Side-chain swaps in a nanobody designed against Putative ACR protein

The target is Putative ACR protein: MKETIIEIADKKYKVLVAETEEEKTQGLSNVESMEDSEGMLFNYSSNPQGSLVFNTKDMDFPIDIIFINDDDEVVAVEYGEPKSDEVIECIADPDEKLVYVLEVNANSGIQIGDELDFEDDDISDEEVEKMYILGSDGKPQMDLVGGERIISIKETKSLISKAKRANKSKKNSDYKKLGKYIFKILKKQDERKPEYVLGPNKKGE

The starting nanobody, numbered sequentially along its chain, is: QLQLVESGGGLVQAGGSMRLSCAASRNIDDYAVGWHRQAPGKQRELVAKIIGSWTTHADSVKGRFTISRDNTKNTVYLQMNSLKVEDTAVYYCAARPFRRSEPYWGQGTQVTVSS

The two are predicted to dock like this:
Amino acid sequence: MKETIIEIADKKYKVLVAETEEEKTQGLSNVESMEDSEGMLFNYSSNPQGSLVFNTKDMDFPIDIIFINDDDEVVAVEYGEPKSDEVIECIADPDEKLVYVLEVNANSGIQIGDELDFEDDDISDEEVEKMYILGSDGKPQMDLVGGERIISIKETKSLISKAKRANKSKKNSDYKKLGKYIFKILKKQDERKPEYVLGPNKKGE
Amino acid sequence: QLQLVESGGGLVQAGGSMRLSCAASRNIDDYAVGWHRQAPGKQRELVAKIIGSWTTHADSVKGRFTISRDNTKNTVYLQMNSLKVEDTAVYYCAARPFRRSEPYWGQGTQVTVSS
Repeated sequence: MKETIIEIADKKYKVLVAETEEEKTQGLSNVESMEDSEGMLFNYSSNPQGSLVFNTKDMDFPIDIIFINDDDEVVAVEYGEPKSDEVIECIADPDEKLVYVLEVNANSGIQIGDELDFEDDDISDEEVEKMYILGSDGKPQMDLVGGERIISIKETKSLISKAKRANKSKKNSDYKKLGKYIFKILKKQDERKPEYVLGPNKKGE
Repeated sequence: QLQLVESGGGLVQAGGSMRLSCAASRNIDDYAVGWHRQAPGKQRELVAKIIGSWTTHADSVKGRFTISRDNTKNTVYLQMNSLKVEDTAVYYCAARPFRRSEPYWGQGTQVTVSS
């Protein structure tokens, strides 16, 4: 299984990614314990699901089972007691799909509405800190005029990561995630302004 | 590797009853098992599912159809009562292992309800 770094609820996790059906069946069954910053990410993004079913029958320790929709948002958080035959099902809303399940140590603090971000190790914090807010002439400047925005280092990293992911995948879903994130940033920073034209791309709705 | 074999289909008069069986080649306790149907020219639709001890039925069959299972035989049943002509379809058994995205499908069995 590949490893990657994700961020959710302002905490970074090093996760094993279950991509194949065999990897998903195995899950964490051979793991006796893990660090609080570790986990497993089940990837369904190539075949998004209307519902998913989990249990913890083969688990040796308690976990949180976190269901994530096709907007990279948490839609359910379930507690998984080890060695339990209890069925844990998440059914997506009719206009949503499930694309990830994250398993981490129990009591993670992850909540419904939290967003999953993938860290792109091609761009460091130092590289982002050297970036400038540019004026229309391409020169660095810090002064803002009406309609200009300040984007934090964290927001800049998330924008670059989402843009690189969309350019690599060429999937409409990844372009939608980028667009929704841009709109979220703009709306958050301009509560005093009327409306913004950049909105989510509408499909089928 | 998991094989599902449906049986019990055939011709039945409206108002009659029929039981479909889905025999699995191995234990399916950790599977979400469902019956689906596809009428001619229609899309396949979920009719009923069973996960552990929990069952769900589509609104169109509630009170008439009952999904159940016998773990000692690795078999899931669909009891169909008060059958209507609109219940005519090919019925498919599907079993999806927990955590997996893809179900295993049976070959289907024809149910024909005559008036």

All structures and binding effects here are computed, and would need confirming by experiment.

Binder R96, in CDR3, hydrogen-bonds to target Q49 and to the backbone of target S51. What does R96->K do?

Result: Predicted affinity rises. Lysine keeps both hydrogen bonds, and the backbone of binder S101 gains one to target Q49. The slimmer cation may let the loop settle more comfortably. This variant becomes the template, the design that carries forward until another beats it.

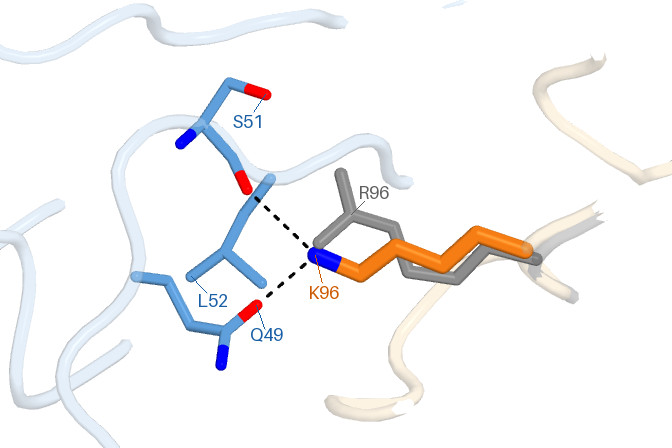
R96->K beside target Q49, S51 and L52, with the old side chain gray, the new one orange and target residues blue. The close-ups each come from a single predicted structure, whose polar contacts are dashed; the text counts only contacts that most of the models share.

In CDR2, binder W54 rests against target V87. How does W54->L compare?

Result: The swap is expected to enhance affinity and joins the template. Leucine only grazes target E89, while binder S101 gains a hydrogen bond to target K24 and loses its packing against target Y44. The large ring appears unnecessary, and removing it may allow a better fit elsewhere.

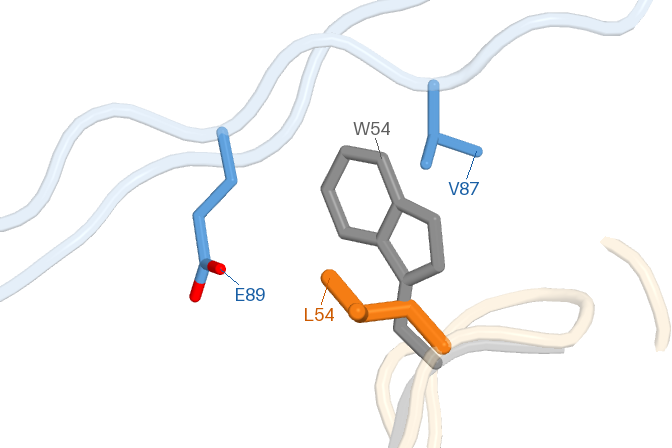
W54->L beside target V87 and E89.

Binder R100 lies against target E21 and hydrogen-bonds to that residue's backbone and to target T25. What follows from R100->H?

Result: Predicted affinity is about level, so the template keeps arginine. Histidine makes the same three contacts, suggesting that either hydrogen-bond donor can serve. Two neighboring bonds disappear at little apparent cost, from binder R99 to target N55 and from binder S101 to target E21.

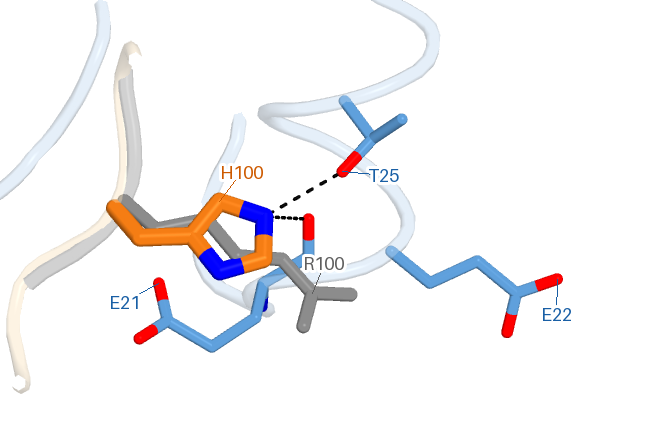
R100->H beside target E21, E22 and T25.

Binder D30 forms a salt bridge with target K57. Binder R99 presses against target K24, F42 and F54, and hydrogen-bonds to target N55 and the backbones of K24 and T25. Its own backbone bonds to target Y44 and the backbone of V53. How does D30->N + R99->P fare?

Result: Predicted affinity falls sharply, and no reliable binding arrangement emerges. Asparagine lacks the charge for a salt bridge, while proline removes both a long side chain and a backbone NH. Either swap could be responsible.

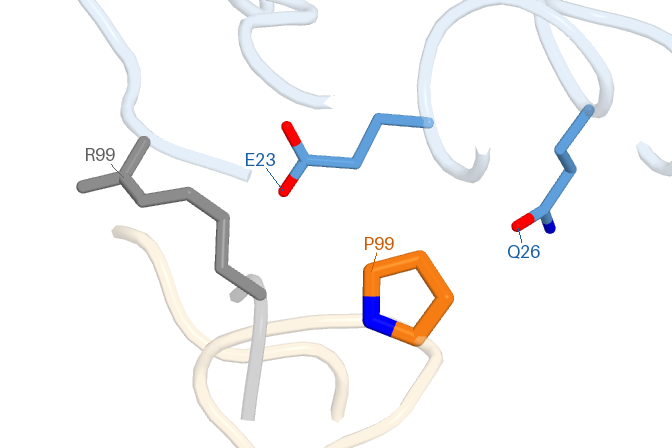
R99->P near target E23 and Q26, with the template overlaid on the variant's pose.

Binder I51, in CDR2, sits against target V53 and V87. What is the effect of I51->Q?

Result: The variant underperforms badly in silico, and its placement on the target is uncertain. A polar amide is probably a poor partner for two nonpolar valines.

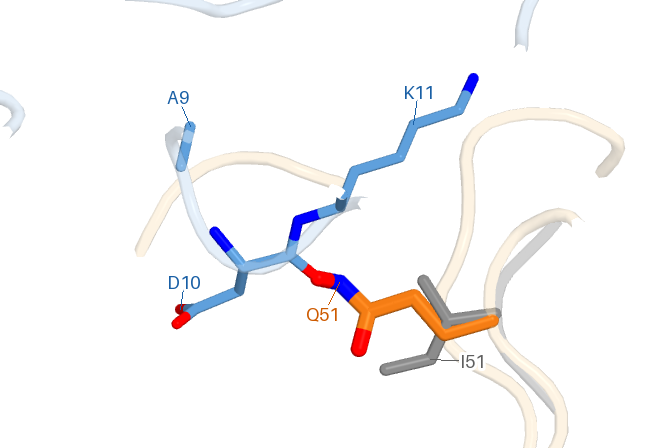
I51->Q near target A9, D10 and K11, with the template overlaid on the variant's pose.

Leucine is an isomer of isoleucine. What happens with I51->L at that same contact with target V53 and V87?

Result: This variant is far inferior by the score and has no dependable pose. Hydrophobicity alone seems insufficient. Isoleucine branches closer to the backbone than leucine, and the space beside the valines may require that shape.

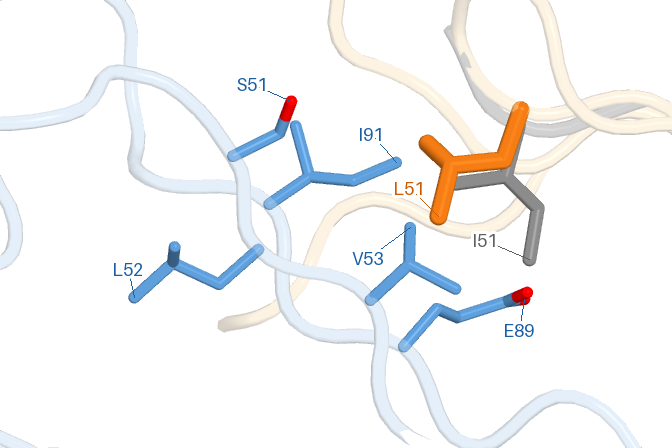
I51->L near target V53, E89 and I91, with the template overlaid on the variant's pose.

Binder I51 touches target V53 and V87, while binder R100 packs against target E21 and bonds to its backbone and to target T25. What does I51->T + R100->Y bring?

Result: The pair is expected to reduce affinity greatly. Threonine still touches both valines, and tyrosine still lies against target E21, but both of the arginine's hydrogen bonds are gone. The cost could come from those bonds, from placing threonine's hydroxyl on a nonpolar patch, or from both.

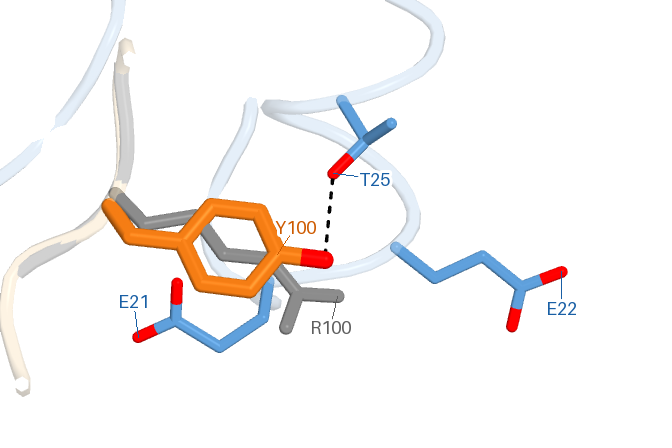
R100->Y beside target E21, E22 and T25.

Binder S101 hydrogen-bonds to target E21 and K24 through its side chain, and to target E21 and Q49 through its backbone. How does S101->K perform?

Result: Predicted affinity falls steeply, and the complex cannot be modelled with confidence. Although lysine might pair with a glutamate, it is probably too long for this spot, and it would bring positive charge near target K24.

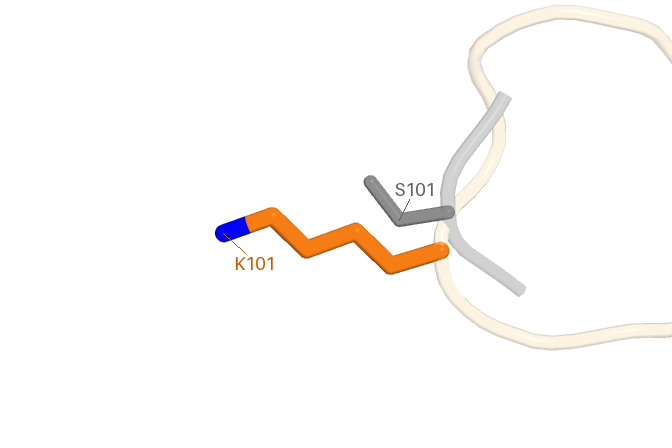
S101->K, with the template overlaid on the variant's pose and no target residue close enough to draw.

Back at binder I51 and its contact with target V53 and V87, what does I51->D do?

Result: The swap is expected to hurt severely, leaving no trustworthy pose. Burying a carboxylate against valines would strip away its water without supplying a partner, which likely adds to the loss of isoleucine's shape.

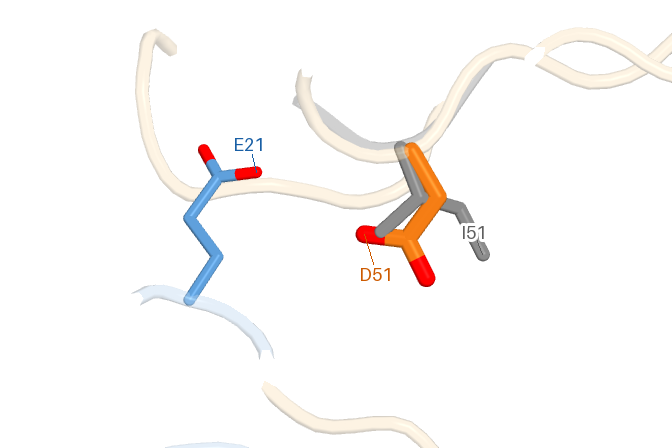
I51->D near target E21, with the template overlaid on the variant's pose.

Binder R99 reaches target K24, F42 and F54 amid several hydrogen bonds. What comes of R99->V alone?

Result: In silico, the variant underperforms by a wide margin, and its docking is unresolved. Valine retains a backbone NH, but its short, branched side chain probably cannot span the surface that arginine covers. It also lacks the positive charge.

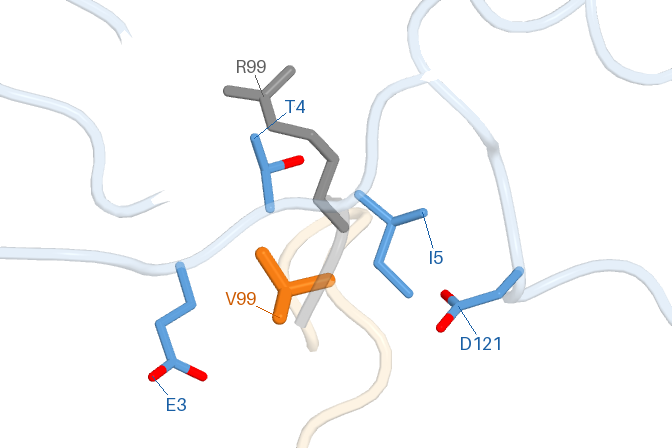
R99->V near target E3, T4, I5 and D121, with the template overlaid on the variant's pose.

Neither G52 nor T56 in the binder's CDR2 touches the target consistently. How does G52->S + T56->S turn out?

Result: Predicted affinity falls a long way, with no convincing pose. The contacts do not explain this. The loop's shape might depend on glycine's flexibility or threonine's branching, but the two swaps are not tested separately.

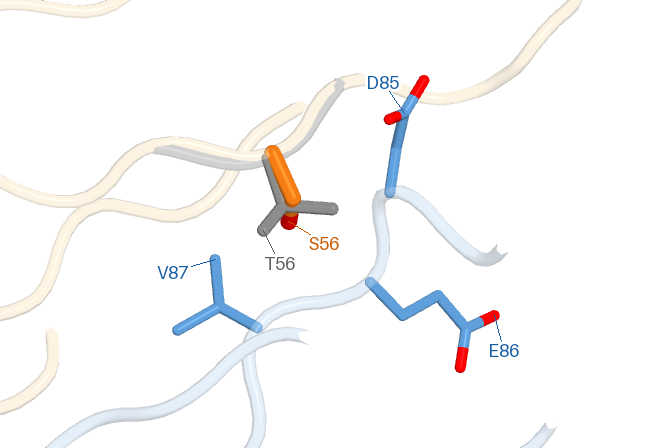
T56->S near target D85, E86 and V87, with the template overlaid on the variant's pose.

Binder K49 forms a salt bridge with target E89. What is the consequence of K49->N?

Result: It is expected to reduce affinity substantially, and the binder's position becomes uncertain. Asparagine is shorter and neutral, so loss of the charge pair is the likely cause.

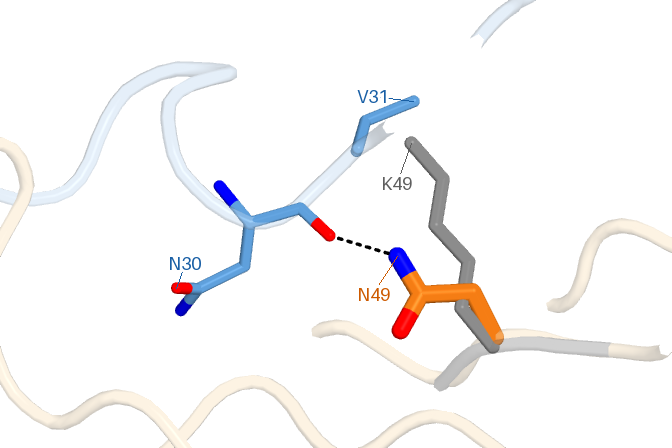
K49->N near target N30 and V31, with the template overlaid on the variant's pose.

Binder D30 pairs with target K57, and binder F98 lies across target V53, N55 and V87. Where does D30->Y + F98->L rank?

Result: By the score it is greatly inferior to the template, and its contacts cannot be assigned reliably. Tyrosine gives up the negative charge, and leucine gives up a broad, flat ring. Either loss might matter, and their shares are unknown.

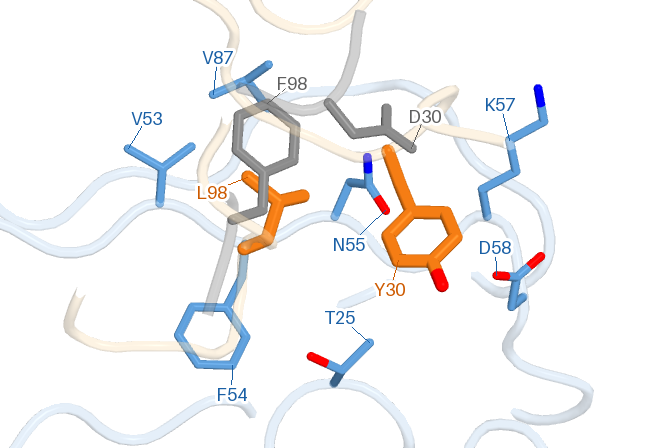
D30->Y + F98->L with target residues including V53, N55, K57 and V87.

Binder L54 only brushes target E89. Binder R99 packs against target K24, F42 and F54, with hydrogen bonds from both side chain and backbone. What does L54->K + R99->K do?

Result: The pair is expected to help, and this variant becomes the template. Binder K54 has no steady target contact. Binder K99 keeps the packing against target K24 and F54 and the backbone bonds to target Y44 and V53, but loses the contact with target F42 and arginine's side-chain hydrogen bonds. Those bonds thus seem dispensable when a long, positive side chain remains. Neither swap can be credited alone, and the contacts do not explain the gain.

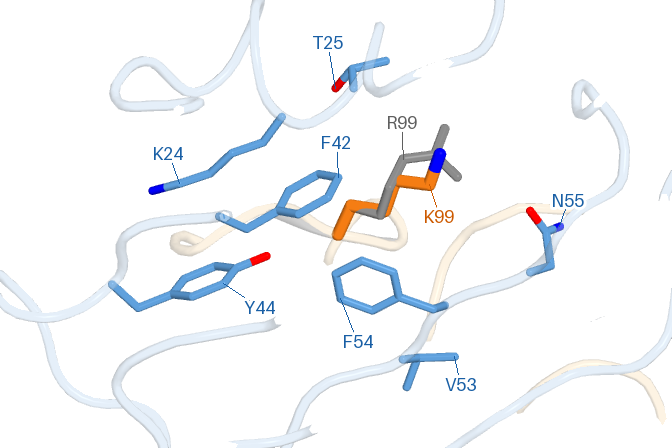
R99->K among target residues including K24, F42, Y44, V53 and F54.

Binder E102 hydrogen-bonds to target N47. How does E102->D compare?

Result: Predicted affinity is essentially unchanged, and the template keeps glutamate. Aspartate makes the same bond, so the shorter acid apparently reaches well enough.

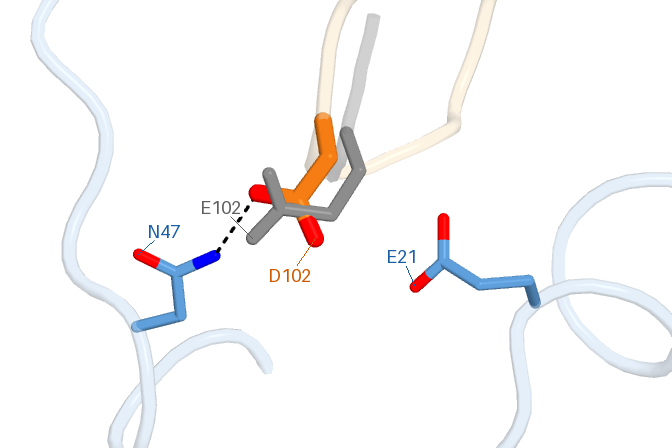
E102->D beside target E21 and N47.

Binder S101 hydrogen-bonds to target E21, K24 and Q49. What happens with S101->Y?

Result: The variant strongly underperforms in silico. Tyrosine rests against target E21, K24, Y44, N47 and Q49 but makes none of serine's hydrogen bonds. Binder R100 trades its bond to the backbone of target E21 for a salt bridge with that residue, and binder D30 gains a hydrogen bond to target N55. As with lysine, the likely problem is bulk where a small polar residue fits, and the added contacts do not compensate.

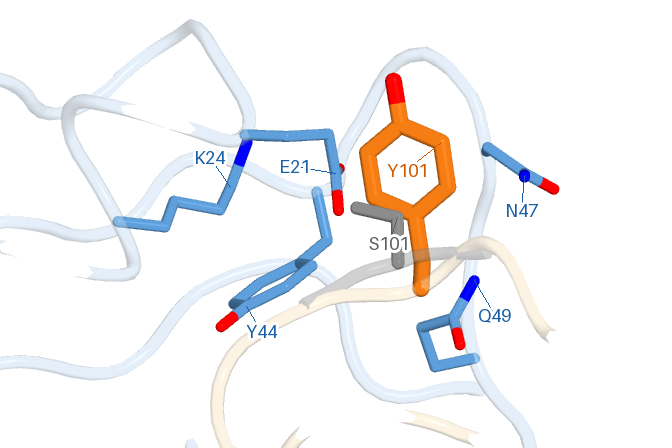
S101->Y among target E21, K24, Y44, N47 and Q49.

The best design overall carries W54->K + R96->K + R99->K relative to the start. Its predicted affinity is far higher, and its interface is modelled with confidence. Its sequence is: QLQLVESGGGLVQAGGSMRLSCAASRNIDDYAVGWHRQAPGKQRELVAKIIGSKTTHADSVKGRFTISRDNTKNTVYLQMNSLKVEDTAVYYCAAKPFKRSEPYWGQGTQVTVSS

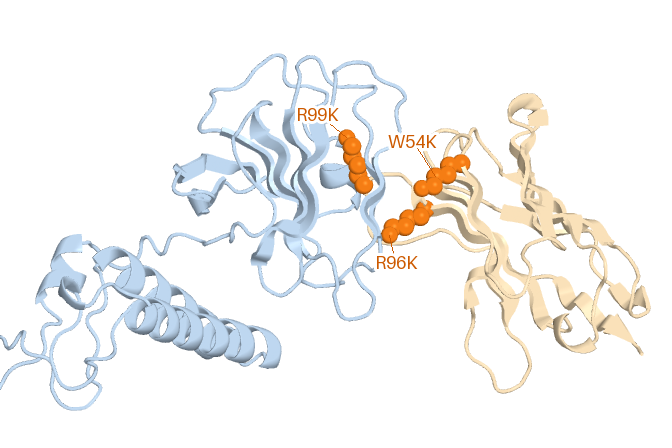
The whole final complex, with the target pale blue, the binder pale orange and side chains that differ from the start as orange spheres.

The predictions favor a binder that covers target V53 and V87 with nonpolar side chains. Isoleucine is preferred at binder position 51, even over leucine, and F98 shares that patch. In the binder's CDR3, they favor lysine at 96, a long cation at 99 whose backbone can bond to target Y44 and V53, and a small serine at 101. Arginine or histidine serves at 100, and either acid at 102. Binder K49 and D30 supply charge pairs with target E89 and K57, respectively, although D30, like F98, is only tested alongside another swap. Binder position 54 needs no steady target contact.

The predictions argue against polar or differently branched residues at binder position 51, tryptophan at 54, short side chains at 99, large ones at 101, and removing the charge at 49. They also advise against changing binder G52 and T56 together, even though neither steadily touches the target.